The starting design was a 94-residue helical minibinder, modeled against a cytochrome c domain-containing protein from Alphaproteobacteria.

Target sequence: MRAVVRTLRRSAQMFAAAAHVLSAPQANAFFHNSPDLERGRKLYDTNCASCHGANLEGQPDWQSAKEDGTYPAPPHDETGHTWHHGDAMLLDYIRRGGQAVLDDMGVDFTSGMPSFGDELTADDIEAVLDYIKSTWPDRIRAAQSDRSRLEAGAP

Starting binder: MSEKELIEDLRKLQREFVEDVLEDLEEIVEEIKKEKLEKGEEAVITPKDFFEAQKKLIKNQIKAVYKERGIELSDEELEEEHKKVFPNYLLFPM

A model of the two together, with the target as the first chain:
Amino acid sequence: MRAVVRTLRRSAQMFAAAAHVLSAPQANAFFHNSPDLERGRKLYDTNCASCHGANLEGQPDWQSAKEDGTYPAPPHDETGHTWHHGDAMLLDYIRRGGQAVLDDMGVDFTSGMPSFGDELTADDIEAVLDYIKSTWPDRIRAAQSDRSRLEAGAP
Amino acid sequence: MSEKELIEDLRKLQREFVEDVLEDLEEIVEEIKKEKLEKGEEAVITPKDFFEAQKKLIKNQIKAVYKERGIELSDEELEEEHKKVFPNYLLFPM
Repeated sequence: MRAVVRTLRRSAQMFAAAAHVLSAPQANAFFHNSPDLERGRKLYDTNCASCHGANLEGQPDWQSAKEDGTYPAPPHDETGHTWHHGDAMLLDYIRRGGQAVLDDMGVDFTSGMPSFGDELTADDIEAVLDYIKSTWPDRIRAAQSDRSRLEAGAP
Repeated sequence: MSEKELIEDLRKLQREFVEDVLEDLEEIVEEIKKEKLEKGEEAVITPKDFFEAQKKLIKNQIKAVYKERGIELSDEELEEEHKKVFPNYLLFPM
């Protein structure tokens, strides 16, 4: 009974999210549309893929802690949790590394994600993120855009 | 089945509950807005606001499971249970 109720609830929420996605304005995307997806892909392959996978699939058993208490690199595709965060947080996470962002949020966790701000420019980091987003289904990309809008203070 | 295998199976089920919460973006956003309205705060939502709302929703589920078994967790015990499922949803992109 409870599994059936949760399934029906998720289906209704997915329909509502799809309707919201279809009605979302494209205006904010105009200013951040990046045509440099090929550069982003190359930067991803060079800097990210060894941990997050060439196909954004993450490491095996990424949801289980390793012996030292850290976690394997998660997926960046729709099966991971990257799209649950807004742009500002994701860009900062890549630039400063996971530990700096988590410490600022007051999260008691040890991150294995290194800082890239000394090796990649802000434009490079944006290109990497744009590439990651380009691989997502449309509904996932739109949901993440909504979180980015909410984090920026837009209604 | 060994005790280790049973514990891992239970943790897999807990991770599935975490995934359900994380995919319910509308519920997370409504919880944040409700709390900000109650505090008289603006409806600006920060990454920390998302984290705290997700944590609250997951902790409530953990409490409900234990309460169904007649167990009331202390705040420390609840935090420890949350930490065991928590890392799977915080580290995006790690």

The binder's second helix lay against target Arg6, Arg9 and Arg10 and reached His81 and His84. Its third helix rested Phe50 and Phe51 on patches around target Leu150 and Met105, while its fourth helix and tail met target Tyr71, Tyr93, Leu102 and Phe109. All structures and effects on binding described here were computed, and none was tested experimentally.

The first step, Q54M, replaced a third-helix glutamine that grazed target Arg147. The predicted consequence was greatly weakened binding. The variant could not be placed reliably on the target. So slight a contact hardly explained the loss, though the site may need a polar side chain.

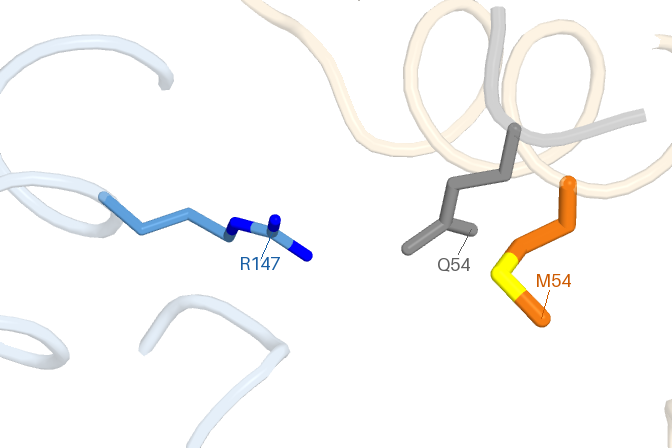
Q54M overlaid on the earlier pose near target Arg147, with the old side chain gray, the new one orange and target residues blue. Each close-up shows one of several predicted models, with close polar atoms joined by dashes; a bond that most other predictions lack is treated as absent in the text.

Next came D20E with F92P. Binder Asp20 lay against target Arg6 and formed a salt bridge with Arg10, while Phe92, in the tail, brushed target His85. The expected effect on affinity was severely detrimental. No dependable pose emerged. Proline removes an aromatic ring and restricts the backbone, which may have disturbed the tail, but either replacement could have been responsible.

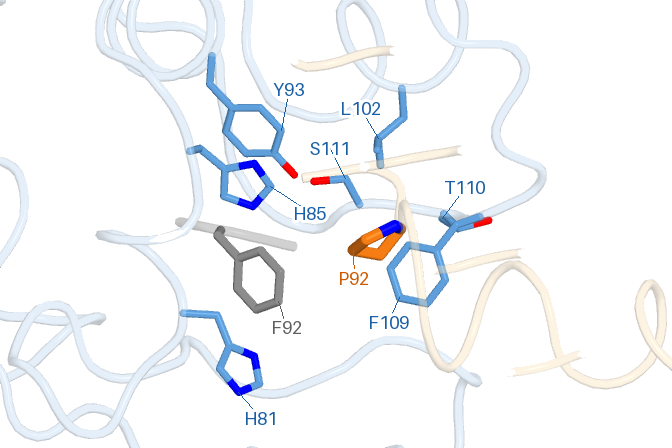
F92P overlaid on the earlier pose, among target His81, His85, Tyr93 and Phe109.

F17N and H82F replaced a loop phenylalanine resting on target Arg6 and a fourth-helix histidine with no lasting target contact. If both were made, binding would probably be much improved, and this variant became the running best. Neither new residue held a steady contact, but the binder shifted: its Arg11, Gln14 and Val18 met target Trp62, His84 and Arg139, respectively, and its Leu22 left target His81 and His84. The benefit may have come indirectly, from this reseating.

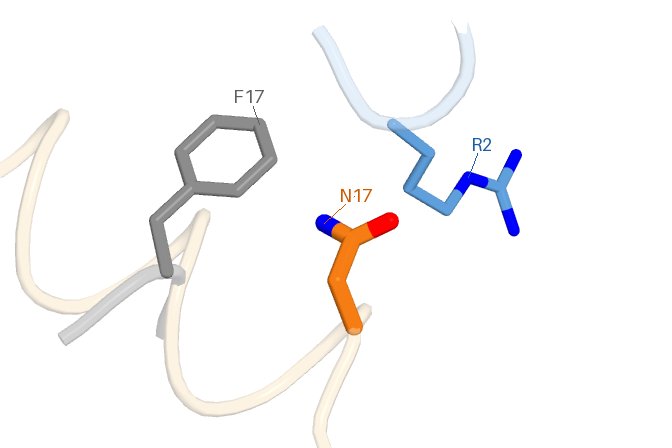
F17N near target Arg2, with the old binder overlaid on the new pose.

K33R and F92Y followed. Binder Lys33 skimmed target Gly153, and Phe92 now sat against target His85, Met89 and Tyr93. Modeled against the target, the variant showed essentially no change in affinity and was set aside. Arg33 still only skimmed Gly153, while Tyr92 moved to target Tyr71, Pro74 and Phe109 in a shifted pose. The tail apparently had more than one comparable arrangement.

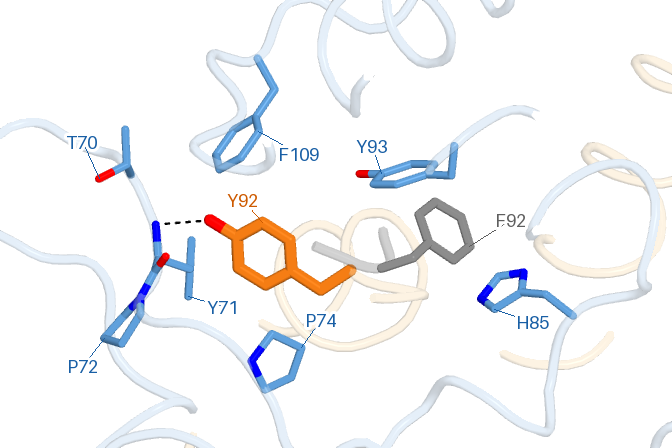
F92Y with target Tyr71, Pro74, His85, Tyr93 and Phe109.

N60D changed a third-helix residue without a steady partner, and L91V shortened a tail leucine touching target Leu102 and Phe109. This variant's predicted binding was on par with that of the running best, which stayed. The pose shifted, and Asp60 reached target Met1. Val91 kept target Leu102 and made a backbone hydrogen bond to His81, perhaps offsetting its smaller nonpolar surface.

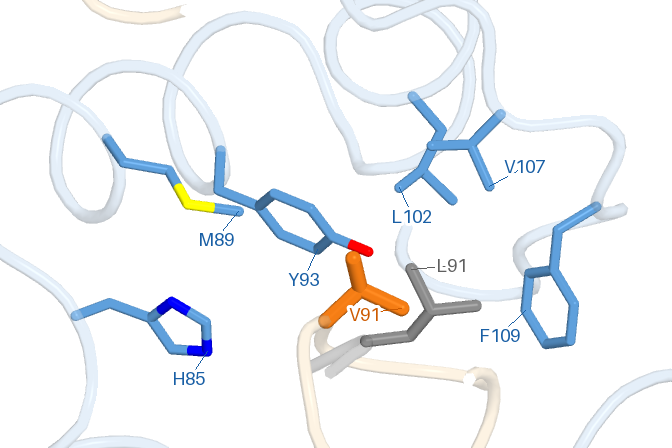
L91V with target Leu102, Val107 and Phe109.

L90E replaced a fourth-helix leucine in glancing contact with target His85. Versus the running best, the variant was predicted to be much the weaker binder. Its placement was too uncertain to assign contacts. One possibility is that a carboxylate was costly to shield from water in this largely nonpolar stretch.

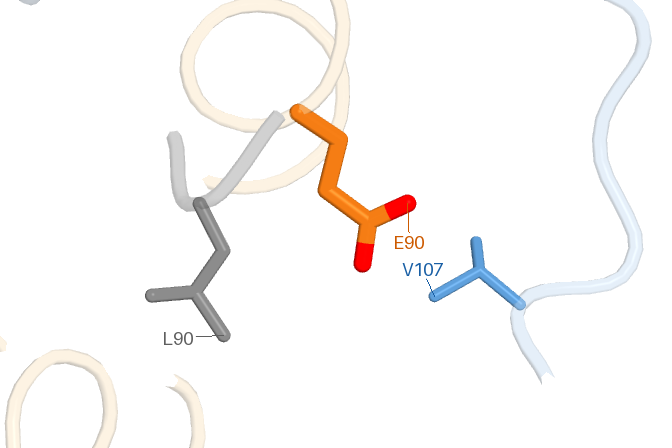
L90E with target Val107.

R15E and V18I came together. Binder Arg15 made a backbone hydrogen bond to target Arg139, and Val18 touched target Trp83 and Arg139. The computed consequence was strengthened binding, and both were carried forward. Ile18 lay against target Arg139 and Ala143, whereas Glu15 only grazed the target. Removing a positive charge near Arg139 or adding nonpolar bulk could each have helped.

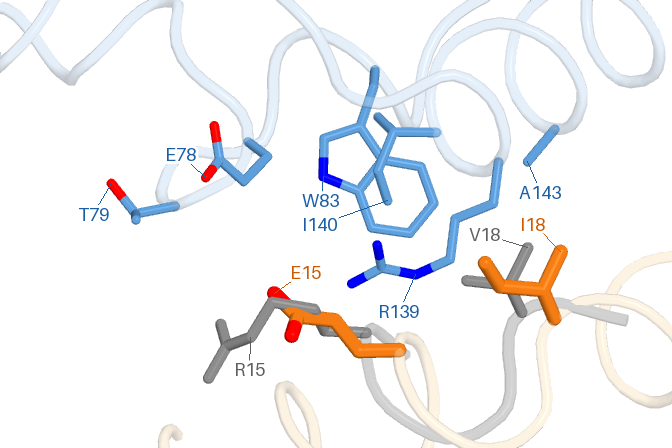
V18I and R15E with target Glu78, Trp83, Arg139 and Ala143.

V21L and L22F enlarged neighbors in the second helix, where Val21 brushed target Arg147 and Leu22 rested on target Ala143 and Asp146. The predicted effect on affinity was strongly detrimental. Leu21 reached target Trp83, Phe22 kept only Asp146, and the pose moved. The extra bulk may have prevented the helix from seating closely.

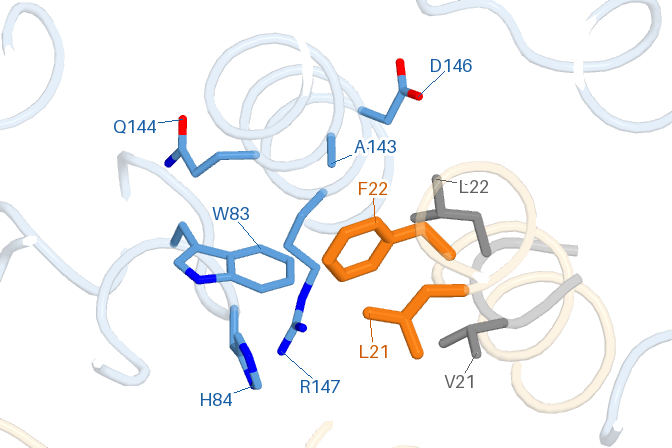
L22F and V21L with target Trp83, Ala143, Asp146 and Arg147.

L22K changed only that leucine, still lying on target Ala143 and Asp146. If it were made, binding would probably be about the same, so leucine stayed. Lys22 formed a salt bridge with target Asp146 but also approached the positive Arg149, and repulsion plausibly offset the attraction.

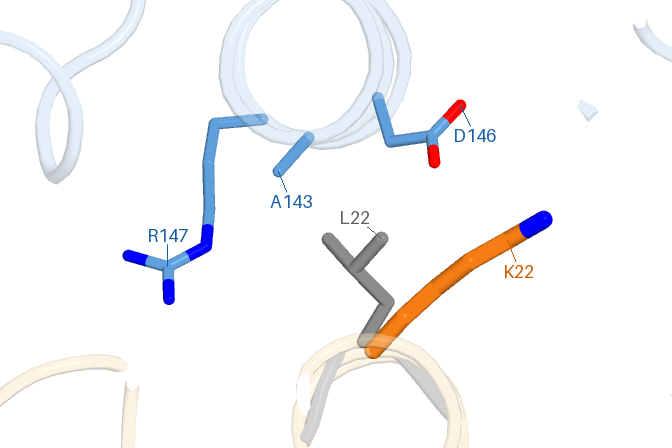
L22K with target Ala143, Asp146 and Arg147.

R11D reversed the charge of a first-helix arginine that by then had no steady target contact. In the model, the variant showed a gain in affinity, and it became the running best. Asp11 hydrogen-bonded to target Gln63 and His81, and binder Glu26 gained a salt bridge with target Arg149. A short hydrogen-bond acceptor seemed to suit the glutamine and histidine better than a long, positive donor.

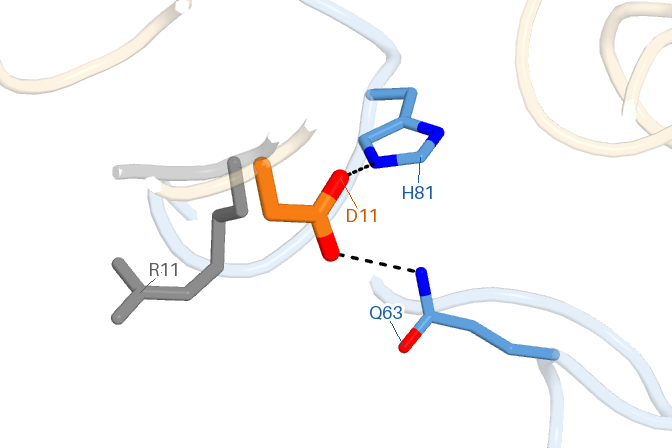
R11D with target Gln63 and His81.

L90H was paired with F92H. Binder Leu90 lightly touched target His85 and Met89, while Phe92 nestled among target His76, Thr82, His85 and Leu90. The variant's computed binding roughly matched that of the running best, and it was not kept. Binder His90 settled on target His85, and His92 moved to target Trp62, Tyr71 and Pro74. These contacts may have balanced losses elsewhere, including the salt bridge to target Arg149.

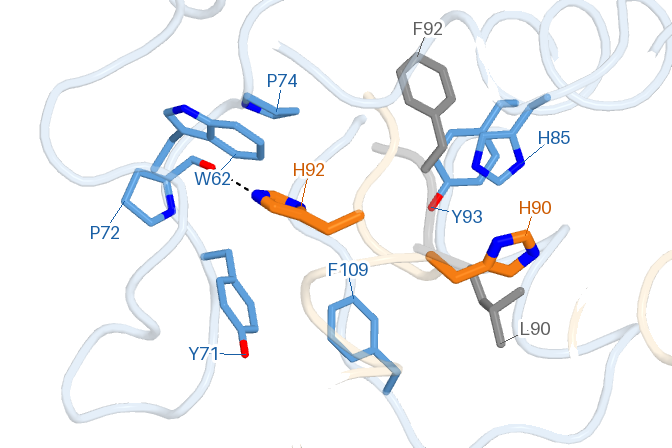
F92H and L90H with target Trp62, Tyr71, Pro74 and His85.

D11Q and M94W replaced the aspartate bonded to target Gln63 and His81 and the terminal methionine, which touched target Trp62 and Tyr71 and shared a backbone hydrogen bond with Gly112. Versus the running best, this was expected to be the weaker binder. Trp94 spread across target His52, Pro74, Met113 and their neighbors, while Gln11 bonded instead to the backbone of target Glu78. Losing the aspartate's bonds may have outweighed the broader tail contact.

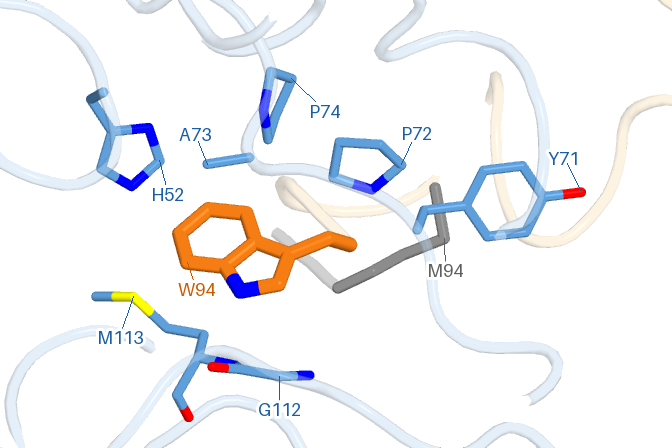
M94W with target His52, Tyr71, Pro74, Gly112 and Met113.

L22N came with K48V. Binder Leu22 now touched target Ala143, Asp146 and Arg147, and Lys48, in the third helix, skimmed target Asp104 and Met105. The predicted consequence was preserved binding, and the running best stood. Val48 stayed peripheral, while Asn22 hydrogen-bonded to target Arg147 and the backbone of Ala143, apparently a fair exchange for leucine's packing.

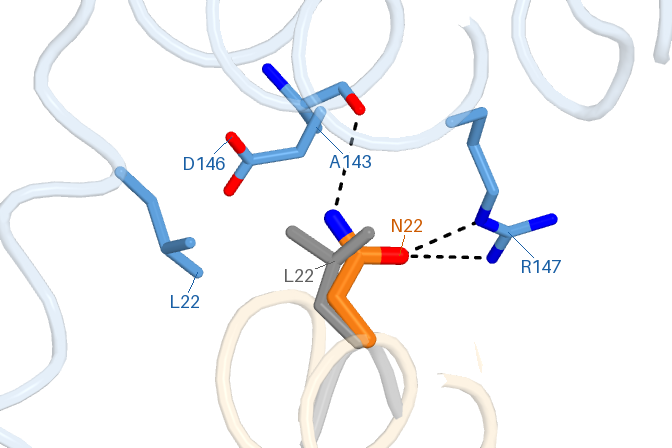
L22N near target Ala143, Asp146 and Arg147, with the old binder overlaid on the new pose.

I18V and L22W shortened the isoleucine now resting on target Trp83 and enlarged the leucine on target Ala143, Asp146 and Arg147. The modeled effect on affinity was highly detrimental. Val18 touched target Trp83 and Ala143, but Trp22 retained only Asp146, and links to target Arg149 and Gly153 were lost. As with phenylalanine, a large ring at binder position 22 was the likely problem, although neither was tried alone.

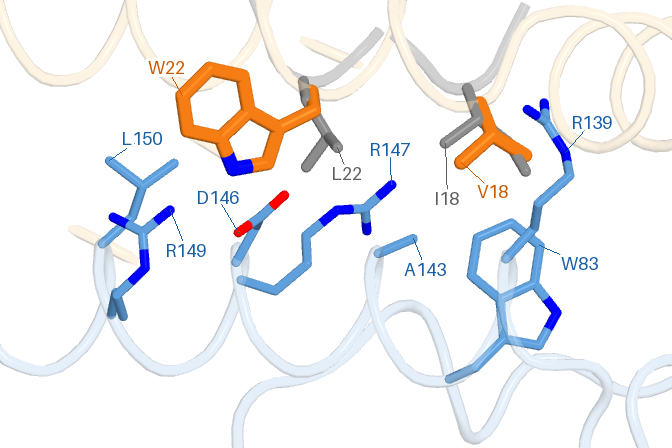
L22W and I18V with target Trp83, Ala143, Asp146 and Arg149.

Y89T replaced a fourth-helix tyrosine lying against target His81 and His84. If it were made, binding would probably be compromised. Thr89 scarcely reached His81, and binder Leu91 lost target Phe109. Threonine also carries a hydroxyl, so the ring's reach and flat surface seemed to be what mattered.

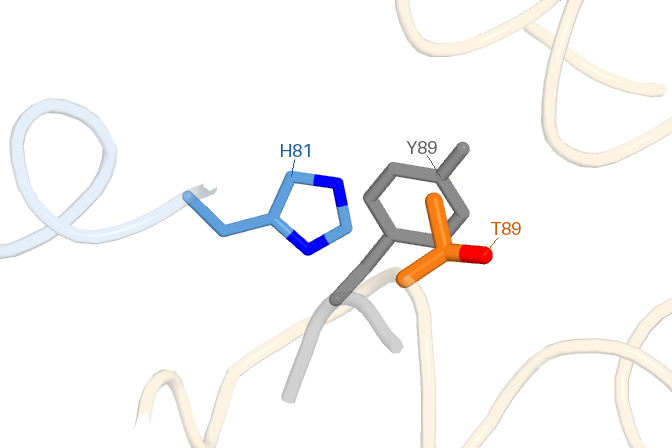
Y89T near target His81, with the old binder overlaid on the new pose.

I18E and P87I changed the isoleucine on target Trp83 and a fourth-helix proline on target Tyr71 and Phe109. Assessed against the target, the variant showed a predicted loss in affinity. Glu18 formed a salt bridge with target Arg139 and Ile87 kept the proline's partners, but binder Leu22 lost target Ala143 and Arg147, and Asp11 lost target Gln63. The new charge pair perhaps could not repay those losses, though the proline's removal may also have mattered.

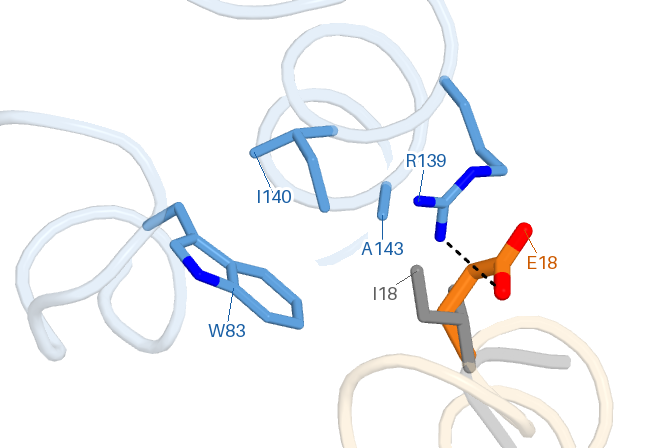
I18E with target Trp83, Arg139, Ile140 and Ala143.

The best design overall came from the R11D step and also carried R15E, F17N, V18I and H82F. It was predicted to bind far better than the start, with a confidently modeled interface.

Final binder: MSEKELIEDLDKLQEENIEDVLEDLEEIVEEIKKEKLEKGEEAVITPKDFFEAQKKLIKNQIKAVYKERGIELSDEELEEEFKKVFPNYLLFPM

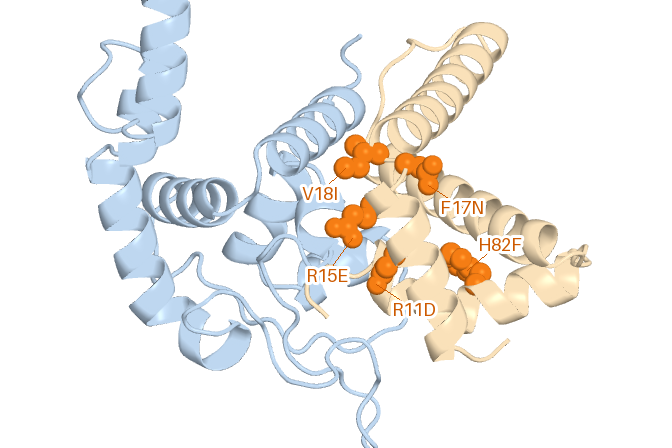
The whole final complex, with the target pale blue, the binder pale orange and side chains that differ from the start as orange spheres.

For this target, the predictions favored a binder that surrounded target His81 with hydrogen bonds from Asp11 and Asn88 and an aromatic ring at position 89. The binder's Pro87, Leu91, Phe92, Pro93 and Met94 supplied nonpolar packing around target Tyr71, Tyr93 and Phe109, with tyrosine or histidine tolerated at 92 in paired replacements. Binder Ile18 covered target Trp83, Leu25 and Phe50 met target Leu150, Phe51 met target Met105 and Val107, and acidic Glu26 paired with target Arg149. Binder position 22 accepted leucine, lysine or asparagine, suggesting that shape mattered there more than polarity. Asn17 and Phe82 in the binder were favored as a pair, despite making no steady target contact.

The predictions argued against methionine at binder position 54, glutamate at 90 and threonine at 89. Less certainly, because each came with another replacement, they disfavored large rings at 22, proline at 92, glutamine at 11 and glutamate at 18.